Scientist: The target is large ribosomal subunit protein bL9 from Carboxydothermus hydrogenoformans: MKVILLTEVKKLGKKGDVVEVAEGYGRNYLIAKGLAVEATEGKLKELQQQKEAANRRKEKELQEARSLAEKLKNIELVLYGKGGENGKLFGAITSKDIAEALEKNYQIKIDKRKLDLKENIKALGVYTVEVKLHPEVTAKLKVAVKEEGRG

The starting nanobody, numbered sequentially, is: QVQLQESGGGLVQAGGSLRLSCAASGTFFRIVFMGWYRQAPGKERELVAGISSDGITTYADSVKGRFTISRDNAKNTVYLQMNSLKPEDTAVYYCAVRAYRRGSGLGLYEYWGQGTQVTVSS

The two are predicted to dock like this:
């Protein structure tokens, strides 16, 4: 008989696996102990549809991340601050400031924790900040920190 | 002192078009964003379209292909061309401007228009 596992069963499979087992083992152990359900034709069709939907979602997420990476590639994010001596800022630019500027200027919402900013920016200049958009997609964001009042 | 002058709202039949405009005046250092938000009764205010100072646009999914945002940097004016209007587009539309002000340090200021009613009848 075919059963769908509800949990990992050693040497048999993982949660969600469809496995063929002896009828007594399936009915009197796996199903009876709530470790599996009978894999009826309707259940197998439902499971296949769920797997197909999950794959479509994963592919859509990847394509959305790639599209956003291309958009970020074309952005130079400009932030203004007061410069002190020798090009140093009066203050610092944090990953929070960068995330807020992306949202306010370009309506791009990025969790600040996905911005790879090892140290706060304390000087005028141009910086490249890596953005983790997806496990398979990392974008480079150009951040230009300019002095207030410079045209 | 910053002022936003909105125009172009009104009543229109479904399938029709409207063009919104918003002119910004006052003491700015740099305008970094101009755009349009809308709020229907009982709903939260949502972004409709925005345009950055370097011309990068953003649209809500519900208006893509029907609405076009543009800006005239010399006049500090933003336009929203709304085509193929639907009853669900009925809302108060607000102009929004984000800018640095002279002497403000790192401060980015957000300015809002008074809103203009757009009503789309079926």
């Amino acid at each position: 008989m075919k059963v769908i596992l509800l949990t990992e069963v050693k040497k048999l499979g993982k949660k969600g696996d469809v496995v063929e087992v002896a009828e007594g083992y399936g009915r009197n152990y796996l199903i009876a102990k709530g470790l599996a359900v009978e894999a009826t034709e309707g259940k197998l069709k439902e499971l296949q549809q769920q797997k197909e939907a999950a794959n479509r979602r994963k592919e859509k997420e990847l394509q959305e991340a790639r599209s956003l990476a291309e958009k970020l590639k074309n952005i130079e994010l400009v932030l203004y601050g007061k410069g002190g001596e020798n090009g140093k800022l009066f203050g610092a630019i944090t990953s929070k400031d960068i995330a807020e500027a992306l949202e306010k200027n370009y309506q791009i919402k990025i969790d600040k924790r996905k911005l790879d900013l090892k140290e706060n920016i304390k000087a005028l200049g141009v910086y490249t900040v890596e953005v983790k958009l997806h496990p398979e997609v990392t974008a480079k964001l150009k951040v230009a920190v300019k002095e207030e009042g410079r045209g | 002192q910053v002022q936003l002058q909105e125009s172009g709202g009104g009543l229109v039949q479904a399938g029709g078009s409207l063009r919104l405009s918003c002119a910004a005046s006052g003491t700015f250092f740099r305008i970094v964003f101009m755009g349009w938000y809308r709020q229907a009764p009982g709903k939260e205010r949502e972004l409709v379209a925005g345009i950055s100072s370097d011309g990068i646009t953003t649209y809500a999914d519900s208006v893509k292909g029907r609405f076009t945002i543009s800006r005239d940097n010399a006049k500090n004016t933003v336009y929203l061309q709304m085509n193929s209007l639907k009853p669900e587009d009925t809302a108060v539309y607000y102009c929004a401007v984000r800018a640095y002000r002279r002497g403000s340090g790192l401060g980015l200021y957000e300015y809002w228009g008074q809103g203009t009613q757009v009503t789309v009848s079926s």

Colleague: All structures and binding outcomes here are computed predictions, not measurements.

Scientist: What happens with p.Ile56Leu and p.Thr58Arg in CDR2, plus p.Ser104Lys in CDR3?

Colleague: The variant is predicted to bind far more weakly, with no reliable pose. In the parent, Ile56 rests against target Ile75 and Tyr106, while Thr58 hydrogen-bonds to that tyrosine's backbone. Ser104's backbone bonds to target Glu148. Any of the substitutions could be responsible.

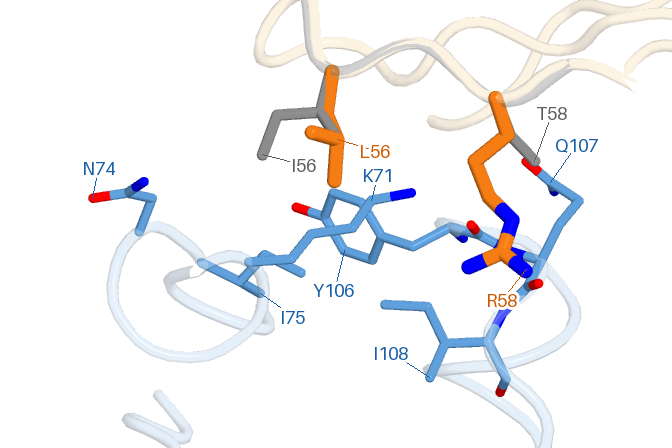
p.Thr58Arg and p.Ile56Leu overlaid on the parent's pose near target Ile75 and Tyr106, with old side chains gray, new ones orange and target residues blue. Only one of the repeated predictions is pictured each time, with dashes for its possible hydrogen bonds; some don't hold up in repeat predictions, and the text doesn't count them.

Scientist: And p.Asp54Phe alone, in CDR2?

Colleague: The predicted effect is strongly negative, leaving the placement uncertain. Asp54 hydrogen-bonds to target Tyr106. Phenylalanine's ring cannot replace that bond and may crowd the site.

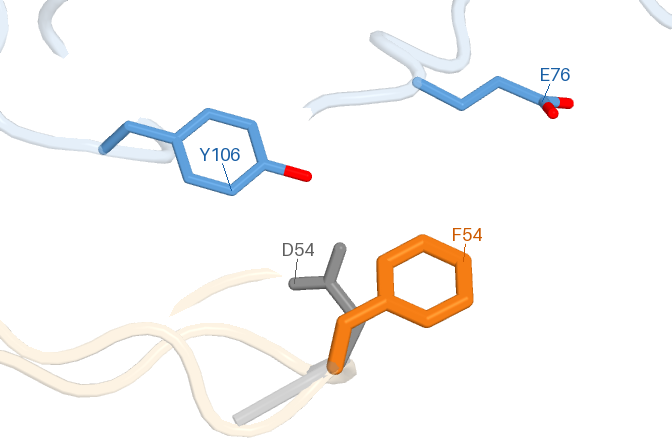
p.Asp54Phe overlaid on the parent's pose near target Glu76 and Tyr106.

Scientist: What about p.Ser52Gly in CDR2 with p.Tyr100Leu in CDR3?

Colleague: They come out far behind in the prediction, without a dependable pose. Ser52 touches target Tyr106, and the binder's Tyr100 lies against target Tyr80. Both side chains shrink, but their effects cannot be separated.

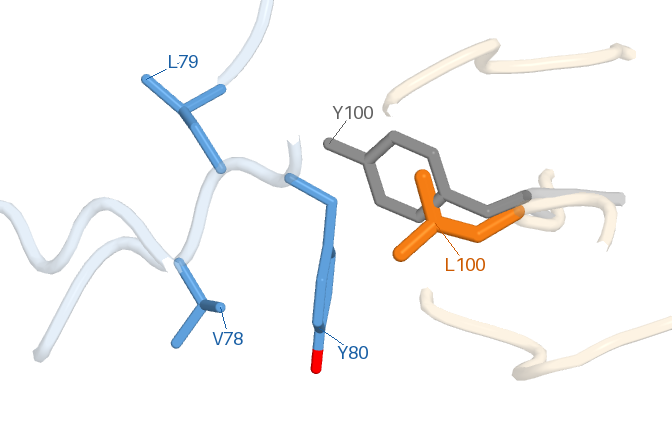
p.Tyr100Leu overlaid on the parent's pose near target Leu79 and Tyr80.

Scientist: How does p.Arg102Gly in CDR3 fare?

Colleague: It is a poorer predicted binder, with an uncertain pose. Arg102 only grazes target Glu148, so contacts explain little. Glycine might loosen the loop or remove a longer-range charge attraction.

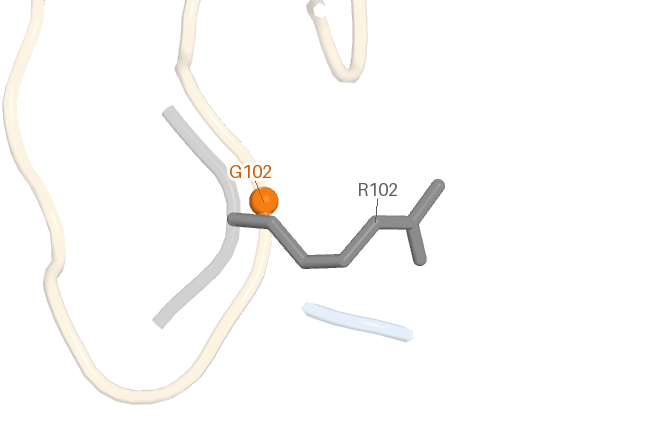
p.Arg102Gly, with no target residue close enough to draw.

Scientist: And p.Leu106Phe in the same loop?

Colleague: Predicted binding is essentially unchanged, so the parent stays. The ring keeps leucine's contacts with target Tyr80, Gly81 and Ile93, adding Leu89 and Ala92. Meanwhile, binder Arg30 and Gly105 lose hydrogen bonds to target Arg150 and Glu148, respectively, perhaps offsetting the extra packing.

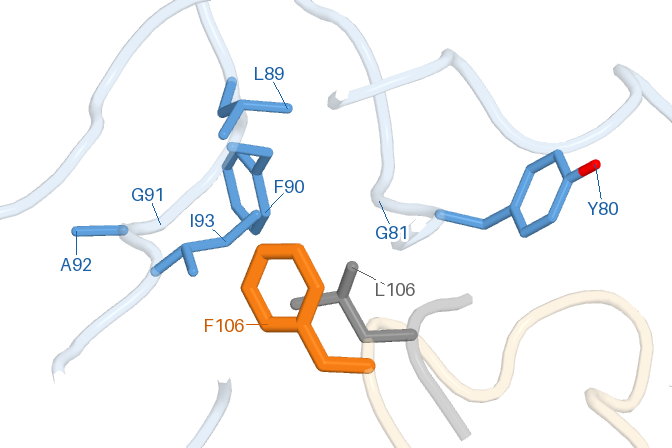
p.Leu106Phe with target Tyr80, Leu89, Ala92 and Ile93.

Scientist: What do p.Phe33Trp in CDR1 and p.Ser52Asn in CDR2 do?

Colleague: Together they are predicted to destabilize the complex, and no clear pose emerges. Phe33 sits against target Asn105 and Gln107, and Ser52 against the intervening Tyr106. Either larger replacement might crowd this stretch.

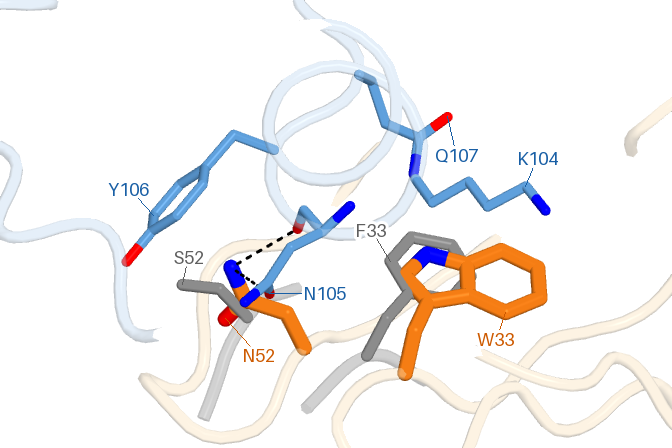
p.Phe33Trp and p.Ser52Asn beside target Asn105, Tyr106 and Gln107.

Scientist: What about p.Ile56Val by itself?

Colleague: It comes out about level in the prediction and is not kept. The shorter valine loses target Ile75 but still reaches Tyr106, suggesting that the Ile75 contact is dispensable.

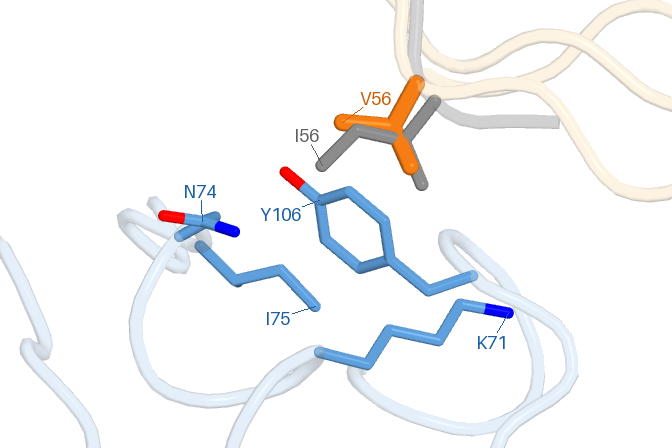
p.Ile56Val near target Ile75 and Tyr106.

Scientist: And p.Arg30Glu in CDR1 with p.Gly105Ala in CDR3?

Colleague: Predicted binding is much weaker, with no trustworthy pose. Arg30 lies against target Tyr80 and hydrogen-bonds to it and to the backbone of Arg150 and Gly151. Glutamate reverses the charge and cannot donate those bonds. Alanine could also restrict the loop where Gly105's backbone meets target Glu148.

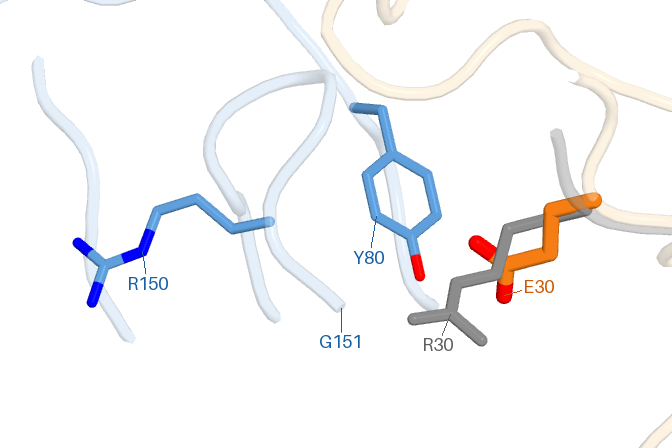
p.Arg30Glu overlaid on the parent's pose near target Tyr80, Arg150 and Gly151.

Scientist: How does the step with p.Leu108Phe in CDR3 go?

Colleague: It is predicted to bind more tightly and becomes the parent. Leucine touches target Lys104, while phenylalanine also reaches Ala101. The broader ring probably covers more nonpolar surface on this helix. The gain comes even though binder Phe33 leaves target Asn105, and binder Ser104 and Gly105 lose their backbone bonds to Glu148.

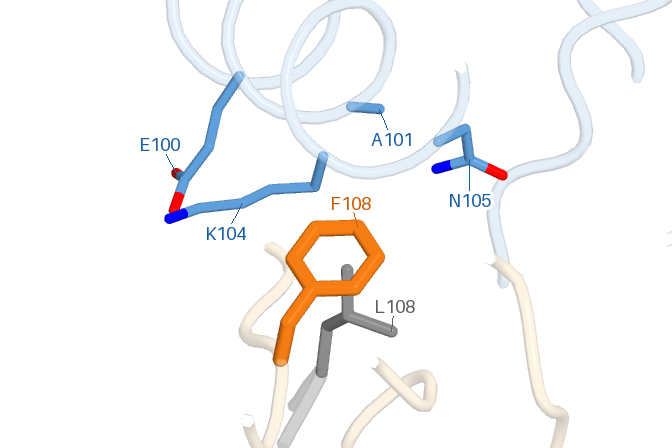
p.Leu108Phe beside target Ala101 and Lys104.

Scientist: From there, what about p.Thr58Asn with p.Arg98Trp in CDR3?

Colleague: The pair falls far behind in the prediction, with no credible pose. Thr58 and Arg98 hydrogen-bond to the backbone of target Tyr106 and Lys104, respectively. Tryptophan removes a positive charge close to that lysine, but either replacement may disrupt a backbone bond.

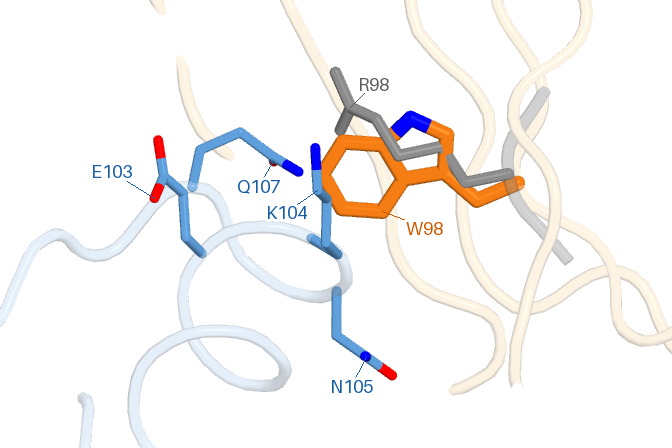
p.Arg98Trp overlaid on the parent's pose near target Lys104 and Asn105.

Scientist: And p.Asp54Thr, p.Thr58Ile and p.Gly105Ile together?

Colleague: The predicted effect is negative, and the nanobody docks differently. Asp54 and Thr58 both bond to target Tyr106 in the parent, whereas Thr54 has no consistent partner and Ile58 meets target Ala32 and Lys33. Ile105, replacing a glycine without steady contacts, nestles against target Ile4, Val37, Lys43 and Leu47, its backbone bonding to Gln50. These contacts apparently do not compensate for the original site.

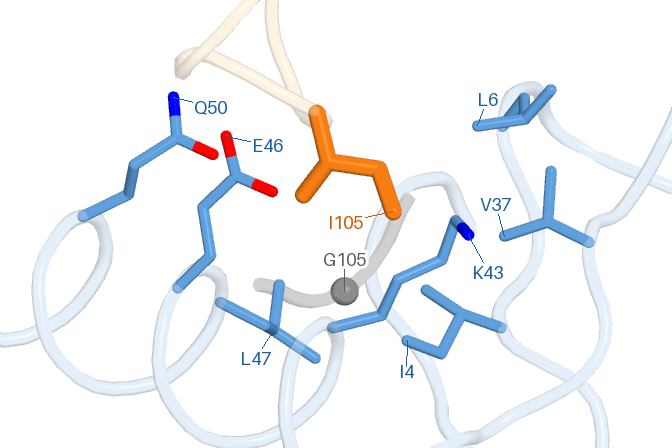
p.Gly105Ile near target Ile4, Val37, Leu47 and Gln50, with the parent overlaid on the new pose.

Scientist: What about p.Arg30Asp with p.Ile56Met?

Colleague: That is a much poorer predicted binder, with unresolved placement. Aspartate is short and acidic, unlikely to reproduce Arg30's bonds to target Tyr80 and Arg150. Flexible methionine may also fit less well than Ile56 against target Ile75 and Tyr106.

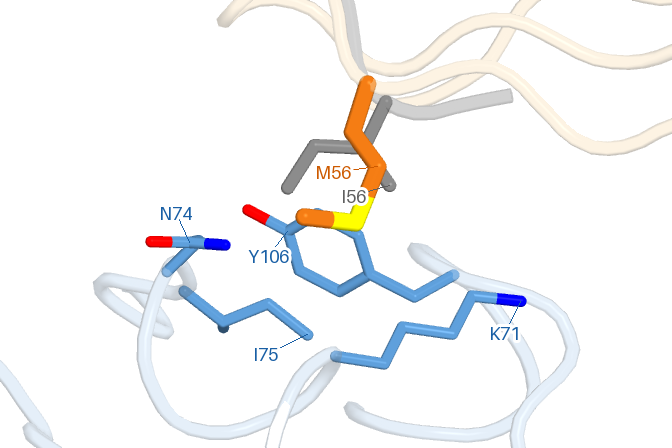
p.Ile56Met near target Ile75 and Tyr106.

Scientist: And p.Arg102Ser with p.Phe108Glu?

Colleague: They are predicted to destabilize the complex greatly, leaving no convincing pose. Arg102 only brushes target Glu148 and Gly149, though replacing it is unfavorable in the earlier step too. Glutamate swaps the ring covering target Ala101 and Lys104 for a charge near target Glu100, plausibly adding to the loss.

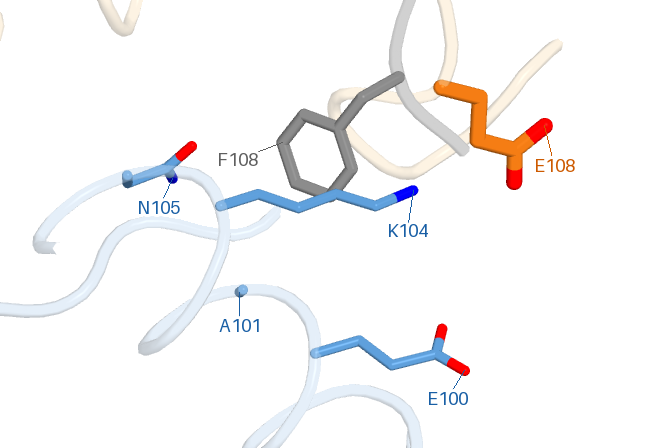
p.Phe108Glu near target Glu100, Ala101 and Lys104.

Scientist: How about p.Arg98Thr with p.Tyr100Val?

Colleague: This variant is predicted to bind much more weakly, and its pose is doubtful. Arg98 bonds to target Lys104's backbone, while Tyr100 contacts target Tyr80 and bonds to its backbone. The shorter replacements may not reach, though neither is tested alone.

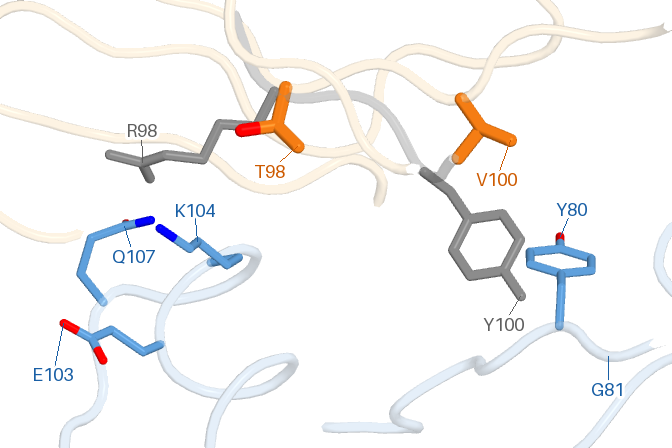
p.Arg98Thr and p.Tyr100Val overlaid on the parent's pose near target Tyr80 and Lys104.

Scientist: What happens with p.Arg30Lys and p.Leu106Ser?

Colleague: They come out ahead in the prediction and carry forward. Lys30 keeps the positive charge and rests on target Tyr80, without arginine's hydrogen bonds. In this parent, Leu106 touches target Asp97, as does the new serine. A small polar group may suit that acidic neighbor, but the contacts do not clearly explain the gain.

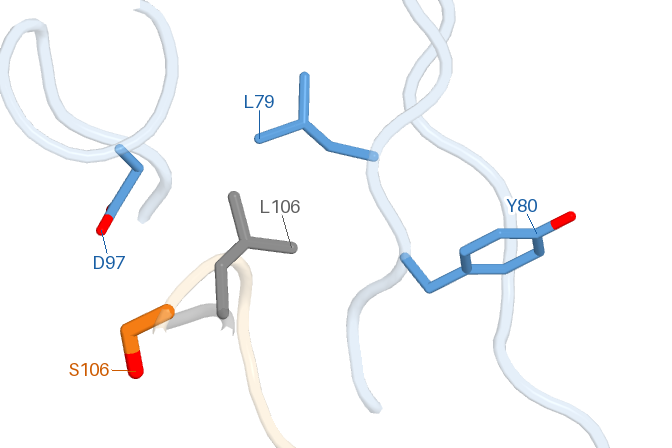
p.Leu106Ser near target Leu79, Tyr80 and Asp97.

Scientist: And p.Tyr100Ile, p.Ser104Asp and p.Ser106Leu, all in CDR3?

Colleague: The predicted effect is positive, making this the parent. Ile100 keeps target Tyr80 but gives up tyrosine's backbone bond and Leu79 contact. The restored Leu106 meets target Leu79 and Ile93 instead of Asp97, and binder Lys30 gains a hydrogen bond to Tyr80. Asp104 only skims target Glu148, much as serine skims Lys82. Better hydrophobic packing is plausible, but no substitution can be singled out.

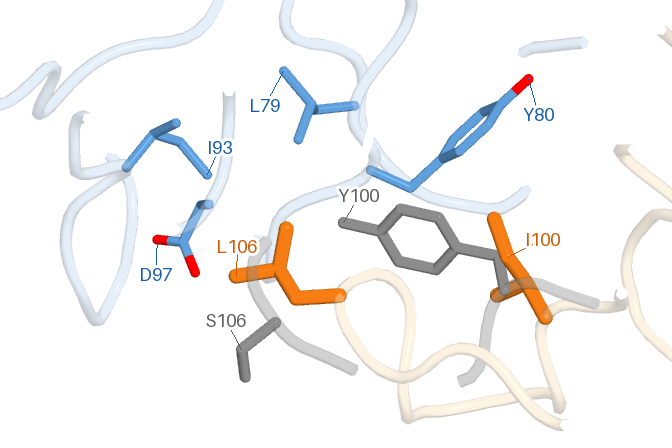
p.Ser106Leu and p.Tyr100Ile near target Leu79, Tyr80, Ile93 and Asp97.

Scientist: What about p.Phe29Leu in CDR1 with p.Gly105Asp?

Colleague: Predicted binding weakens sharply, and no firm pose remains. Phe29 lies against target Tyr80 and Glu148, while Gly105 scarcely reaches Tyr80. Losing the ring, or adding charge and stiffness at the glycine, could be responsible.

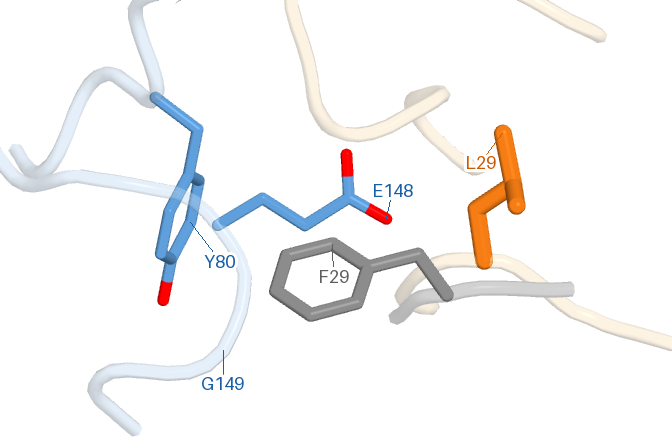
p.Phe29Leu overlaid on the parent's pose near target Tyr80 and Glu148.

Scientist: Which design is best overall?

Colleague: The one carrying p.Arg30Lys, p.Tyr100Ile, p.Ser104Asp and p.Leu108Phe. It has a confidently modelled interface and is predicted to bind far more tightly than the start: QVQLQESGGGLVQAGGSLRLSCAASGTFFKIVFMGWYRQAPGKERELVAGISSDGITTYADSVKGRFTISRDNAKNTVYLQMNSLKPEDTAVYYCAVRAIRRGDGLGFYEYWGQGTQVTVSS

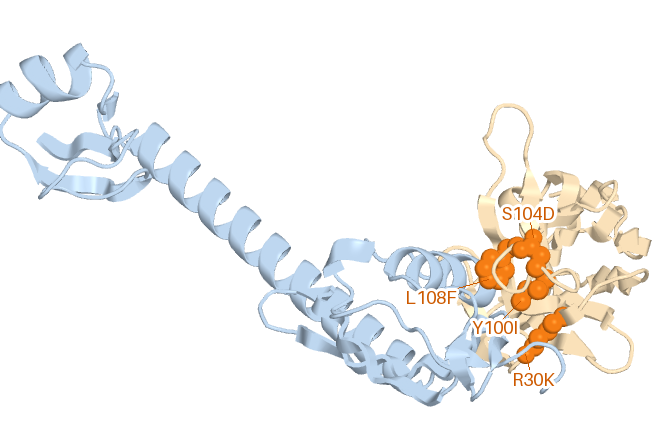
The final complex, with the target pale blue, the binder pale orange and side chains differing from the start as orange spheres.

Scientist: So what does this target want from a binder?

Colleague: The predictions favor covering both of the target's tyrosine patches. Around target Tyr80, the binder offers aromatic Phe29, positively charged Lys30 and hydrophobic Ile100, with Leu106 against target Leu79 and Ile93. Position 106 tolerates varied side chains. Around target Tyr106, it offers small Ser52, hydrogen-bonding Asp54 and Thr58, and isoleucine or valine at 56, with Phe33 and framework Leu47 against target Gln107.

On the target's helix, the predictions favor Arg98 reaching the Lys104 backbone and a phenylalanine at binder position 108, the only gain traced to a single substitution.

They disfavor phenylalanine at binder position 54 and glycine at 102. Acidic residues at 30 or 108, and replacements of Thr58, Arg98 or Gly105, also look worth avoiding, though that evidence comes only from combined substitutions.